The target was a ribosomal subunit interface protein from Planctomycetota: MTLTILVRGVEGGAKLKELADKKFSSGLRRFEAVIRKATVKLEDETGPRKQTVDKVCTVELKLARGGELRVREVGDNFTGVINTALDRIKAALSRSVGRMKRGVGEG

The starting binder was a nanobody: AVQLQASGGGFVQPGGSLRLSCAASGFTSPIYAMGWFRQAPGKEREFVSAIIMNSGSKYYADSVKGRFTISRDNSKNTVYLQMNSLRAEDTATYYCAATPALSSSVSYRGYYEYWGQGTQVTVSS

The site centred on a target strand running from Arg70 to Val74, where charged side chains mixed with valines. The nanobody met it mainly through its CDR3 loop. Residues are numbered sequentially along each chain, not by an antibody scheme. All structures were predicted, and every change in binding was computed from them rather than measured. Each step altered the parent sequence, meaning the best design up to that point.

## Step 1: P100D

The binder's Pro100 rested against target Arg70. With P100D, the modelled interaction got weaker. No reliable pose emerged, so it was unclear whether aspartate reached the arginine.

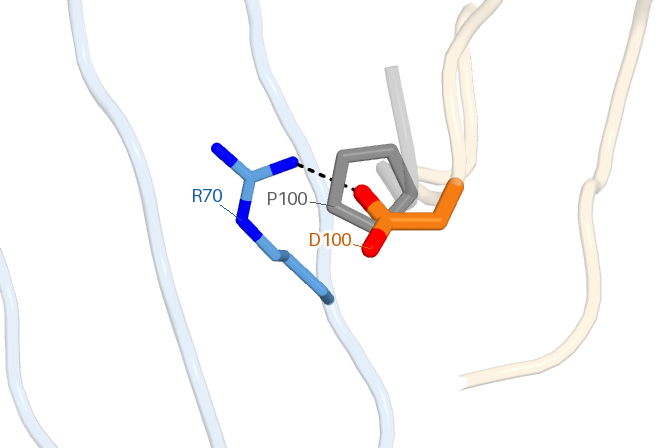
P100D beside target Arg70, with the old side chain gray, the new one orange and the target blue. Each close-up shows one of several predicted models, with close polar atoms joined by dashes; some don't hold up in repeat predictions, and the text doesn't count them.

## Step 2: S104M and G110A

S104M replaced a serine hydrogen-bonded to target Glu73, and G110A a glycine whose backbone bonded to target Arg72. The pair scored below the parent sequence. Its placement was uncertain, and neither mutation could be singled out.

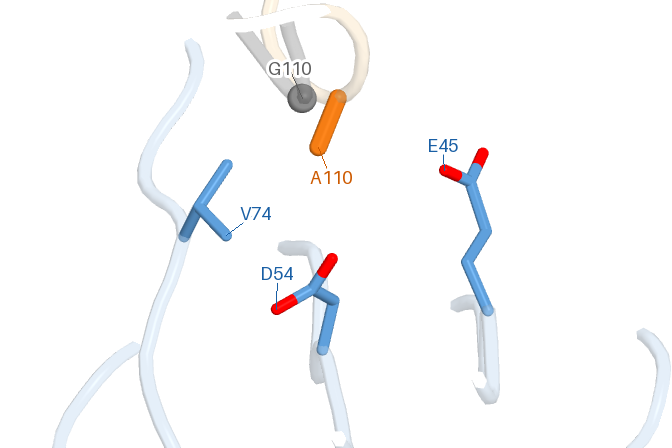
G110A with target Glu45, Asp54 and Val74.

## Step 3: Y108L and Y111L

Two binder tyrosines became leucines. Tyr108 had hydrogen-bonded to target Asp54 and touched Val74, while Tyr111 lay along target Arg72, Glu73 and Val74. By the model, this variant was far less likely to bind. It had no dependable pose, but leucine plausibly could not replace the broad rings or Tyr108's hydroxyl.

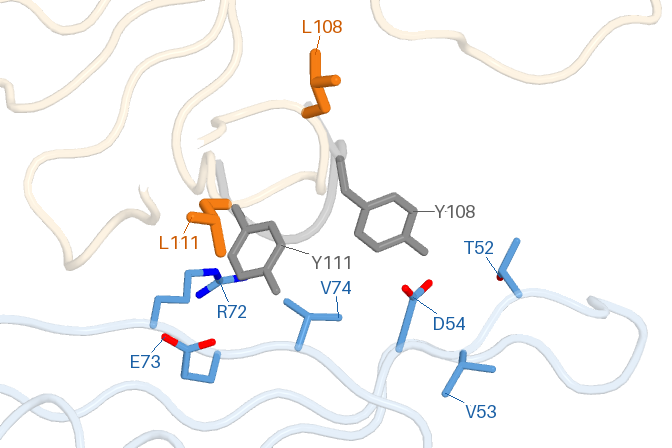
Y108L and Y111L laid onto the earlier pose, near target Asp54, Arg72, Glu73 and Val74.

## Step 4: S104N

S104N changed only the serine bonded to target Glu73. The modelled interaction became much weaker, with no settled pose. Asparagine can also hydrogen-bond, so its extra size or different geometry may have been the problem.

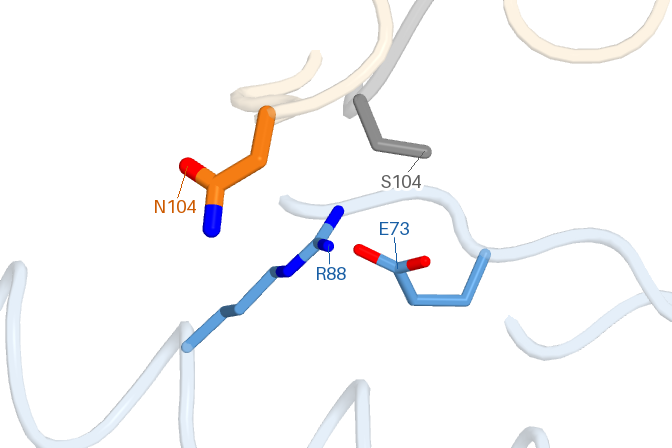
S104N with target Glu73 and Arg88.

## Step 5: S103T and Y112L

Before S103T and Y112L, the binder's Ser103 only grazed target Arg72 and Glu73, and its Tyr112 just brushed Arg72. The variant scored far below the parent sequence and could not be placed reliably. Such faint contacts did not explain the loss; the loop's shape may have changed.

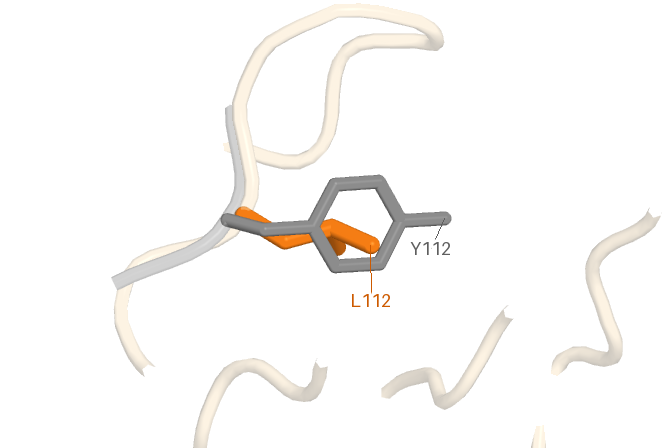
Y112L laid onto the earlier pose, with no target residue close enough to draw.

## Step 6: S107T and G110R

S107T altered a serine with no lasting target contact, and G110R the glycine whose backbone bonded to target Arg72. The modelled interaction got stronger, and this became the parent sequence.

The binder's Arg110 kept the backbone bond, lay against target Glu45, Asp54 and Val74, and formed a salt bridge with Glu45. Its Thr107 made no steady contact. A positive charge reaching an acidic patch was a plausible explanation, though neither mutation was tested alone.

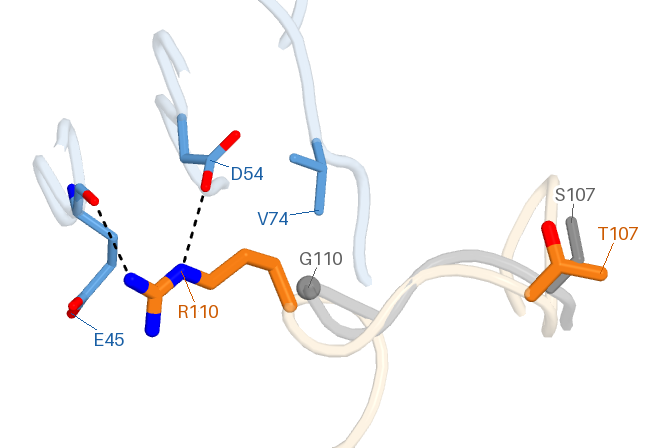
G110R and S107T with target Glu45, Asp54 and Val74.

## Step 7: L102A and R110G

L102A shortened a leucine that touched target Val71 and paired, backbone to backbone, with Arg70 and Arg72. R110G removed the binder's arginine from the acidic patch. Together they were expected to reduce affinity greatly. No trustworthy pose remained, and either lost side chain could have contributed.

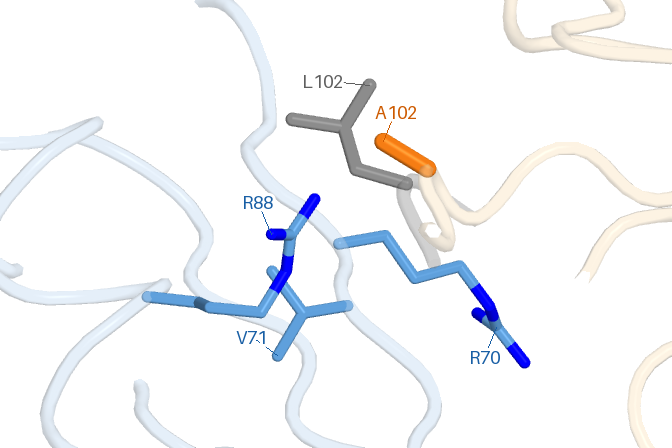
L102A laid onto the earlier pose, with target Arg70, Val71 and Arg88.

## Step 8: P100D

P100D again replaced the proline against target Arg70, now in a binder carrying Thr107 and Arg110. It scored below the parent sequence. Asp100 did form a salt bridge with that target arginine, suggesting that proline's packing or backbone rigidity was worth more than the charge pair.

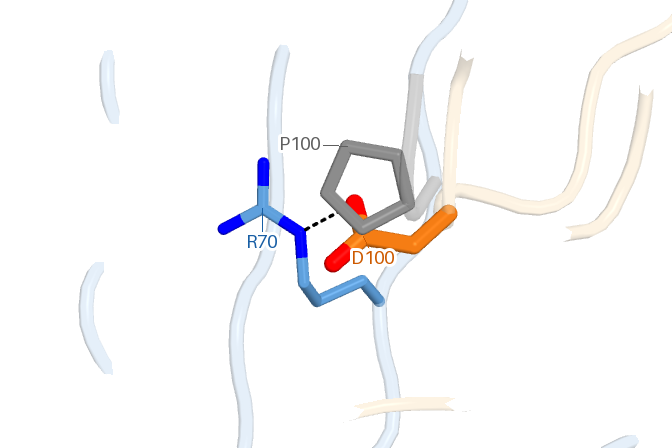
P100D with target Arg70.

## Step 9: A101Y

A101Y put a large ring where alanine had nestled against target Arg70, Val71 and Arg72. The modelled interaction probably got weaker. Tyrosine kept those contacts, reached target Thr58 and hydrogen-bonded to Glu60. Meanwhile, target Arg70 gained a hydrogen bond from binder Ser29 but lost its salt bridge with binder Glu113, which may have outweighed the gains.

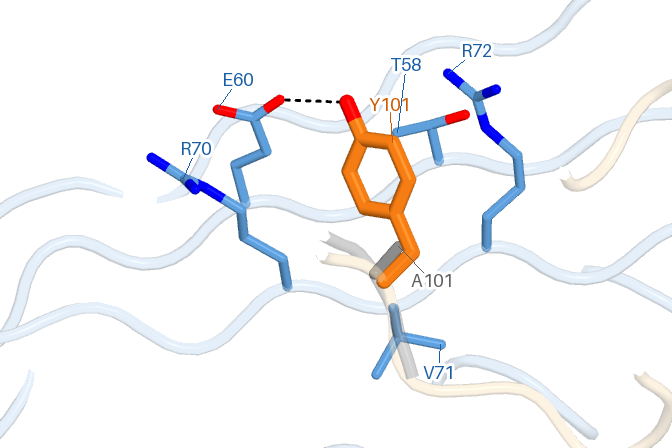
A101Y with target Thr58, Glu60, Arg70, Val71 and Arg72.

## Step 10: S103R

The binder's Ser103 lightly brushed target Arg72, Glu73 and Arg88. S103R made binding far less likely, by the model. The pose was unresolved, but a long, positive side chain may have been crowded or repelled by the two target arginines.

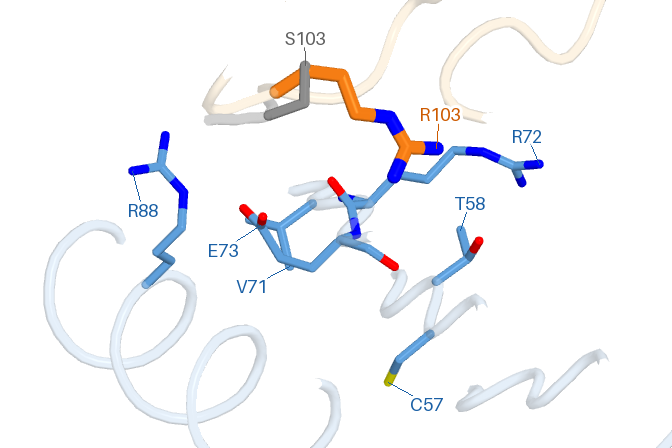
S103R laid onto the earlier pose, near target Val71, Arg72, Glu73 and Arg88.

## Step 11: S104N

In this parent sequence, Ser104 held target Glu73 through both backbone and side chain. S104N scored far below it and gave no convincing pose. As in step 4, the amide seemed a poor substitute for a small hydroxyl.

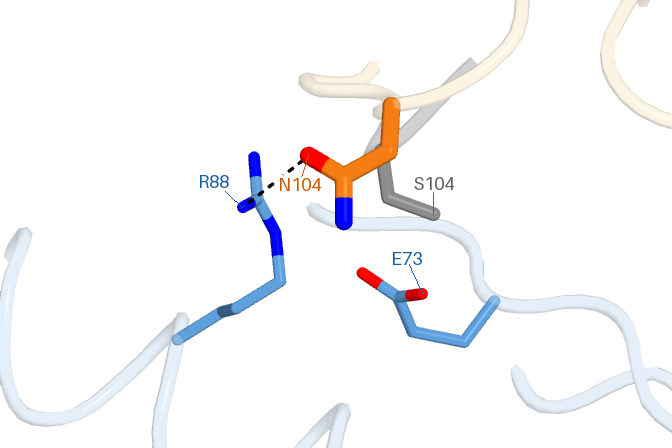
S104N beside target Glu73 and Arg88.

## Step 12: L102E

L102E put a charge in place of the leucine that touched target Val71 and shared backbone hydrogen bonds with Arg70 and Arg72. The mutation was expected to enhance affinity and was carried forward.

The binder's Glu102 kept the backbone pairing and traded the Val71 contact for a salt bridge with Arg95, on a target helix. That charge match likely drove the gain. The binder's Arg110 also shifted its packing from target Glu45 to Val56.

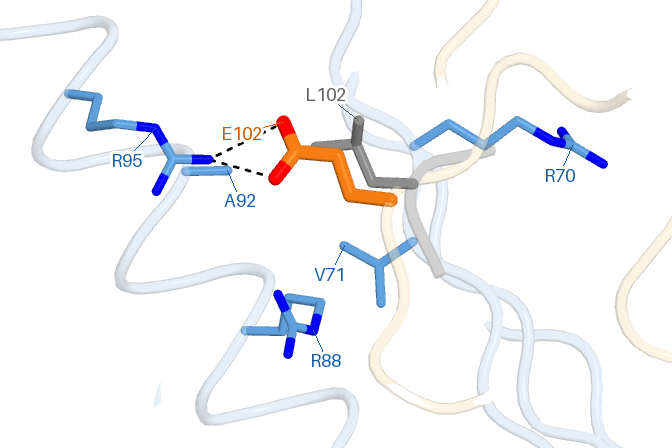
L102E with target Arg70, Val71, Arg88, Ala92 and Arg95.

## Step 13: S105M

S105M replaced a serine that touched target Val74 and hydrogen-bonded to its backbone and to Glu73. The modelled interaction got much weaker. Methionine still touched Val74 but made neither bond, pointing to the hydroxyl as the useful feature.

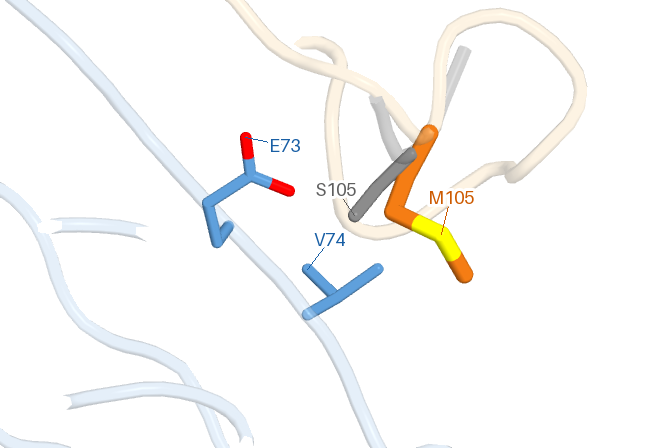
S105M with target Glu73 and Val74.

## Step 14: S103E

By now the binder's Ser103 hydrogen-bonded to target Glu73 and the backbone of Arg72. With S103E, the design scored far below the parent sequence and lacked a clear pose. Both charges had now fared badly here, suggesting a need for serine's small size and hydroxyl.

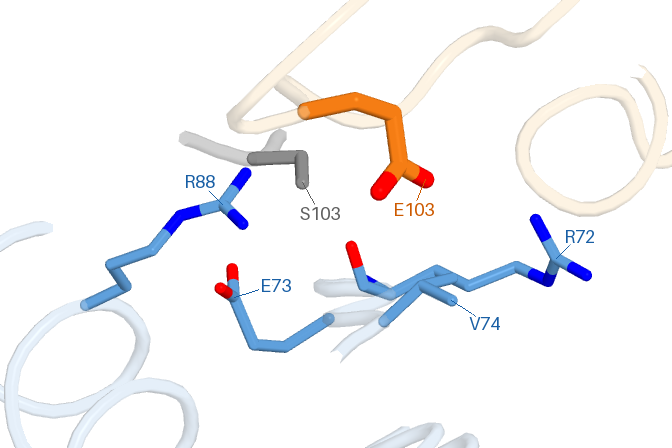
S103E with target Arg72, Glu73, Val74 and Arg88.

## Step 15: E113T

E113T removed a glutamate that formed a salt bridge with target Arg70 and leaned on Arg72. A large reduction in affinity was predicted. Threonine kept the Arg72 contact but lost the bridge, the likely cause. Renewed packing of binder Pro100 on target Arg70, and binder Arg110 on target Glu45, did not compensate.

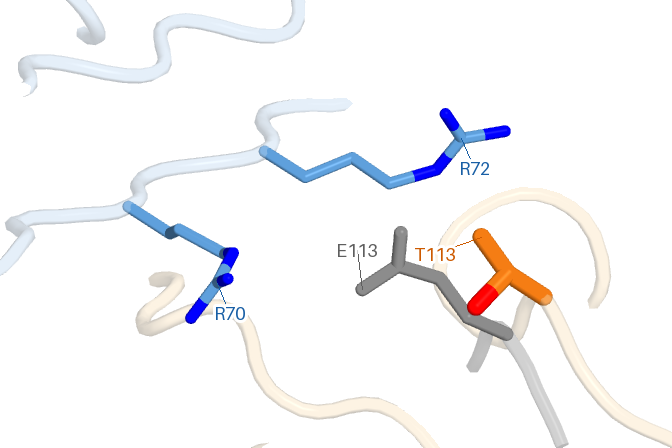
E113T with target Arg70 and Arg72.

## Step 16: Y32V and S104D

Y32V changed a CDR1 tyrosine with no persistent target contact, and S104D the serine bonded to target Glu73. The model judged this variant much less likely to bind and found no firm pose. Aspartate may have repelled Glu73, but the two mutations' effects could not be separated.

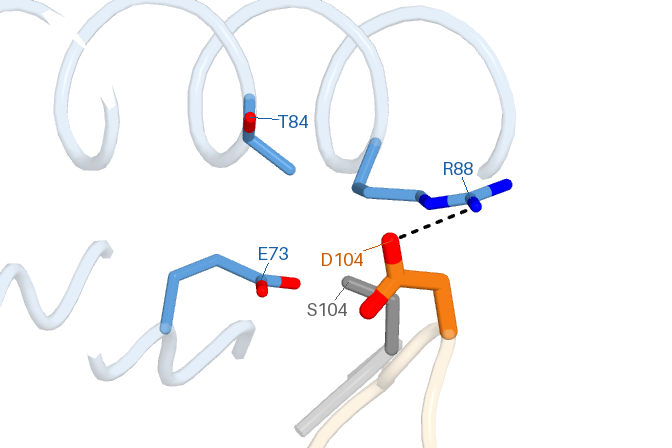
S104D with target Glu73, Thr84 and Arg88.

## Step 17: T99S

T99S trimmed a methyl group from a binder threonine that made no regular contact with the target. It scored above the parent sequence and was kept. Ser99 made no steady contact either, but binder Glu113 gained a salt bridge with target Arg72, perhaps through a small adjustment of the loop.

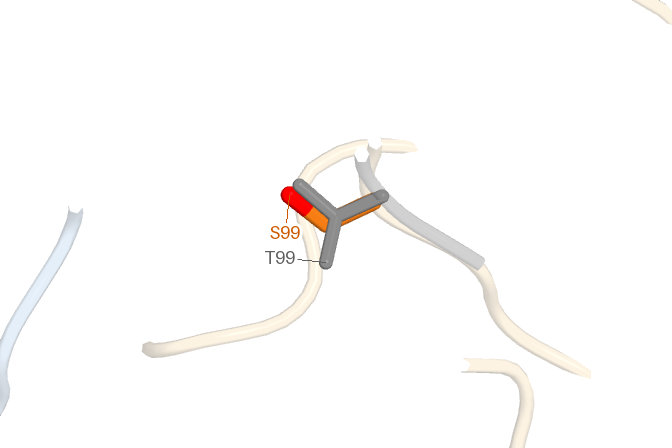
T99S, with no target residue close enough to draw.

## The resulting design

The best design carried T99S, L102E, S107T and G110R, and scored far above the start: AVQLQASGGGFVQPGGSLRLSCAASGFTSPIYAMGWFRQAPGKEREFVSAIIMNSGSKYYADSVKGRFTISRDNSKNTVYLQMNSLRAEDTATYYCAASPAESSSVTYRRYYEYWGQGTQVTVSS

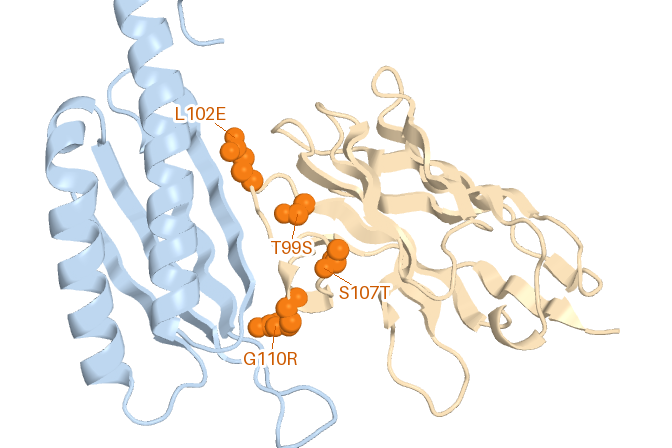
The whole complex, with the target pale blue, the binder pale orange and the mutated side chains as orange spheres.

Its interface was predicted with confidence. CDR3 carried nearly all of it, joined by a salt bridge from the binder's framework Glu44 to target Arg49.

The predictions favored a loop that paired with the target strand through the backbone of binder position 102, followed by serines at 103, 104 and 105 hydrogen-bonding to target Glu73. Around that core, they favored matching charges: binder glutamates at 102, facing target Arg95, and at 113, facing target Arg70 and Arg72. Binder Arg110, introduced with Thr107, lay against target Glu45, Val56 and Val74. Elsewhere in the binder, the model preferred serine at 99, proline at 100, probably alanine at 101, and the tyrosine pair at 108 and 111 over leucines.

The predictions argued against enlarging or charging the three serines, removing the charge at binder position 113, or trading the binder's Pro100 for aspartate, even when that added a salt bridge.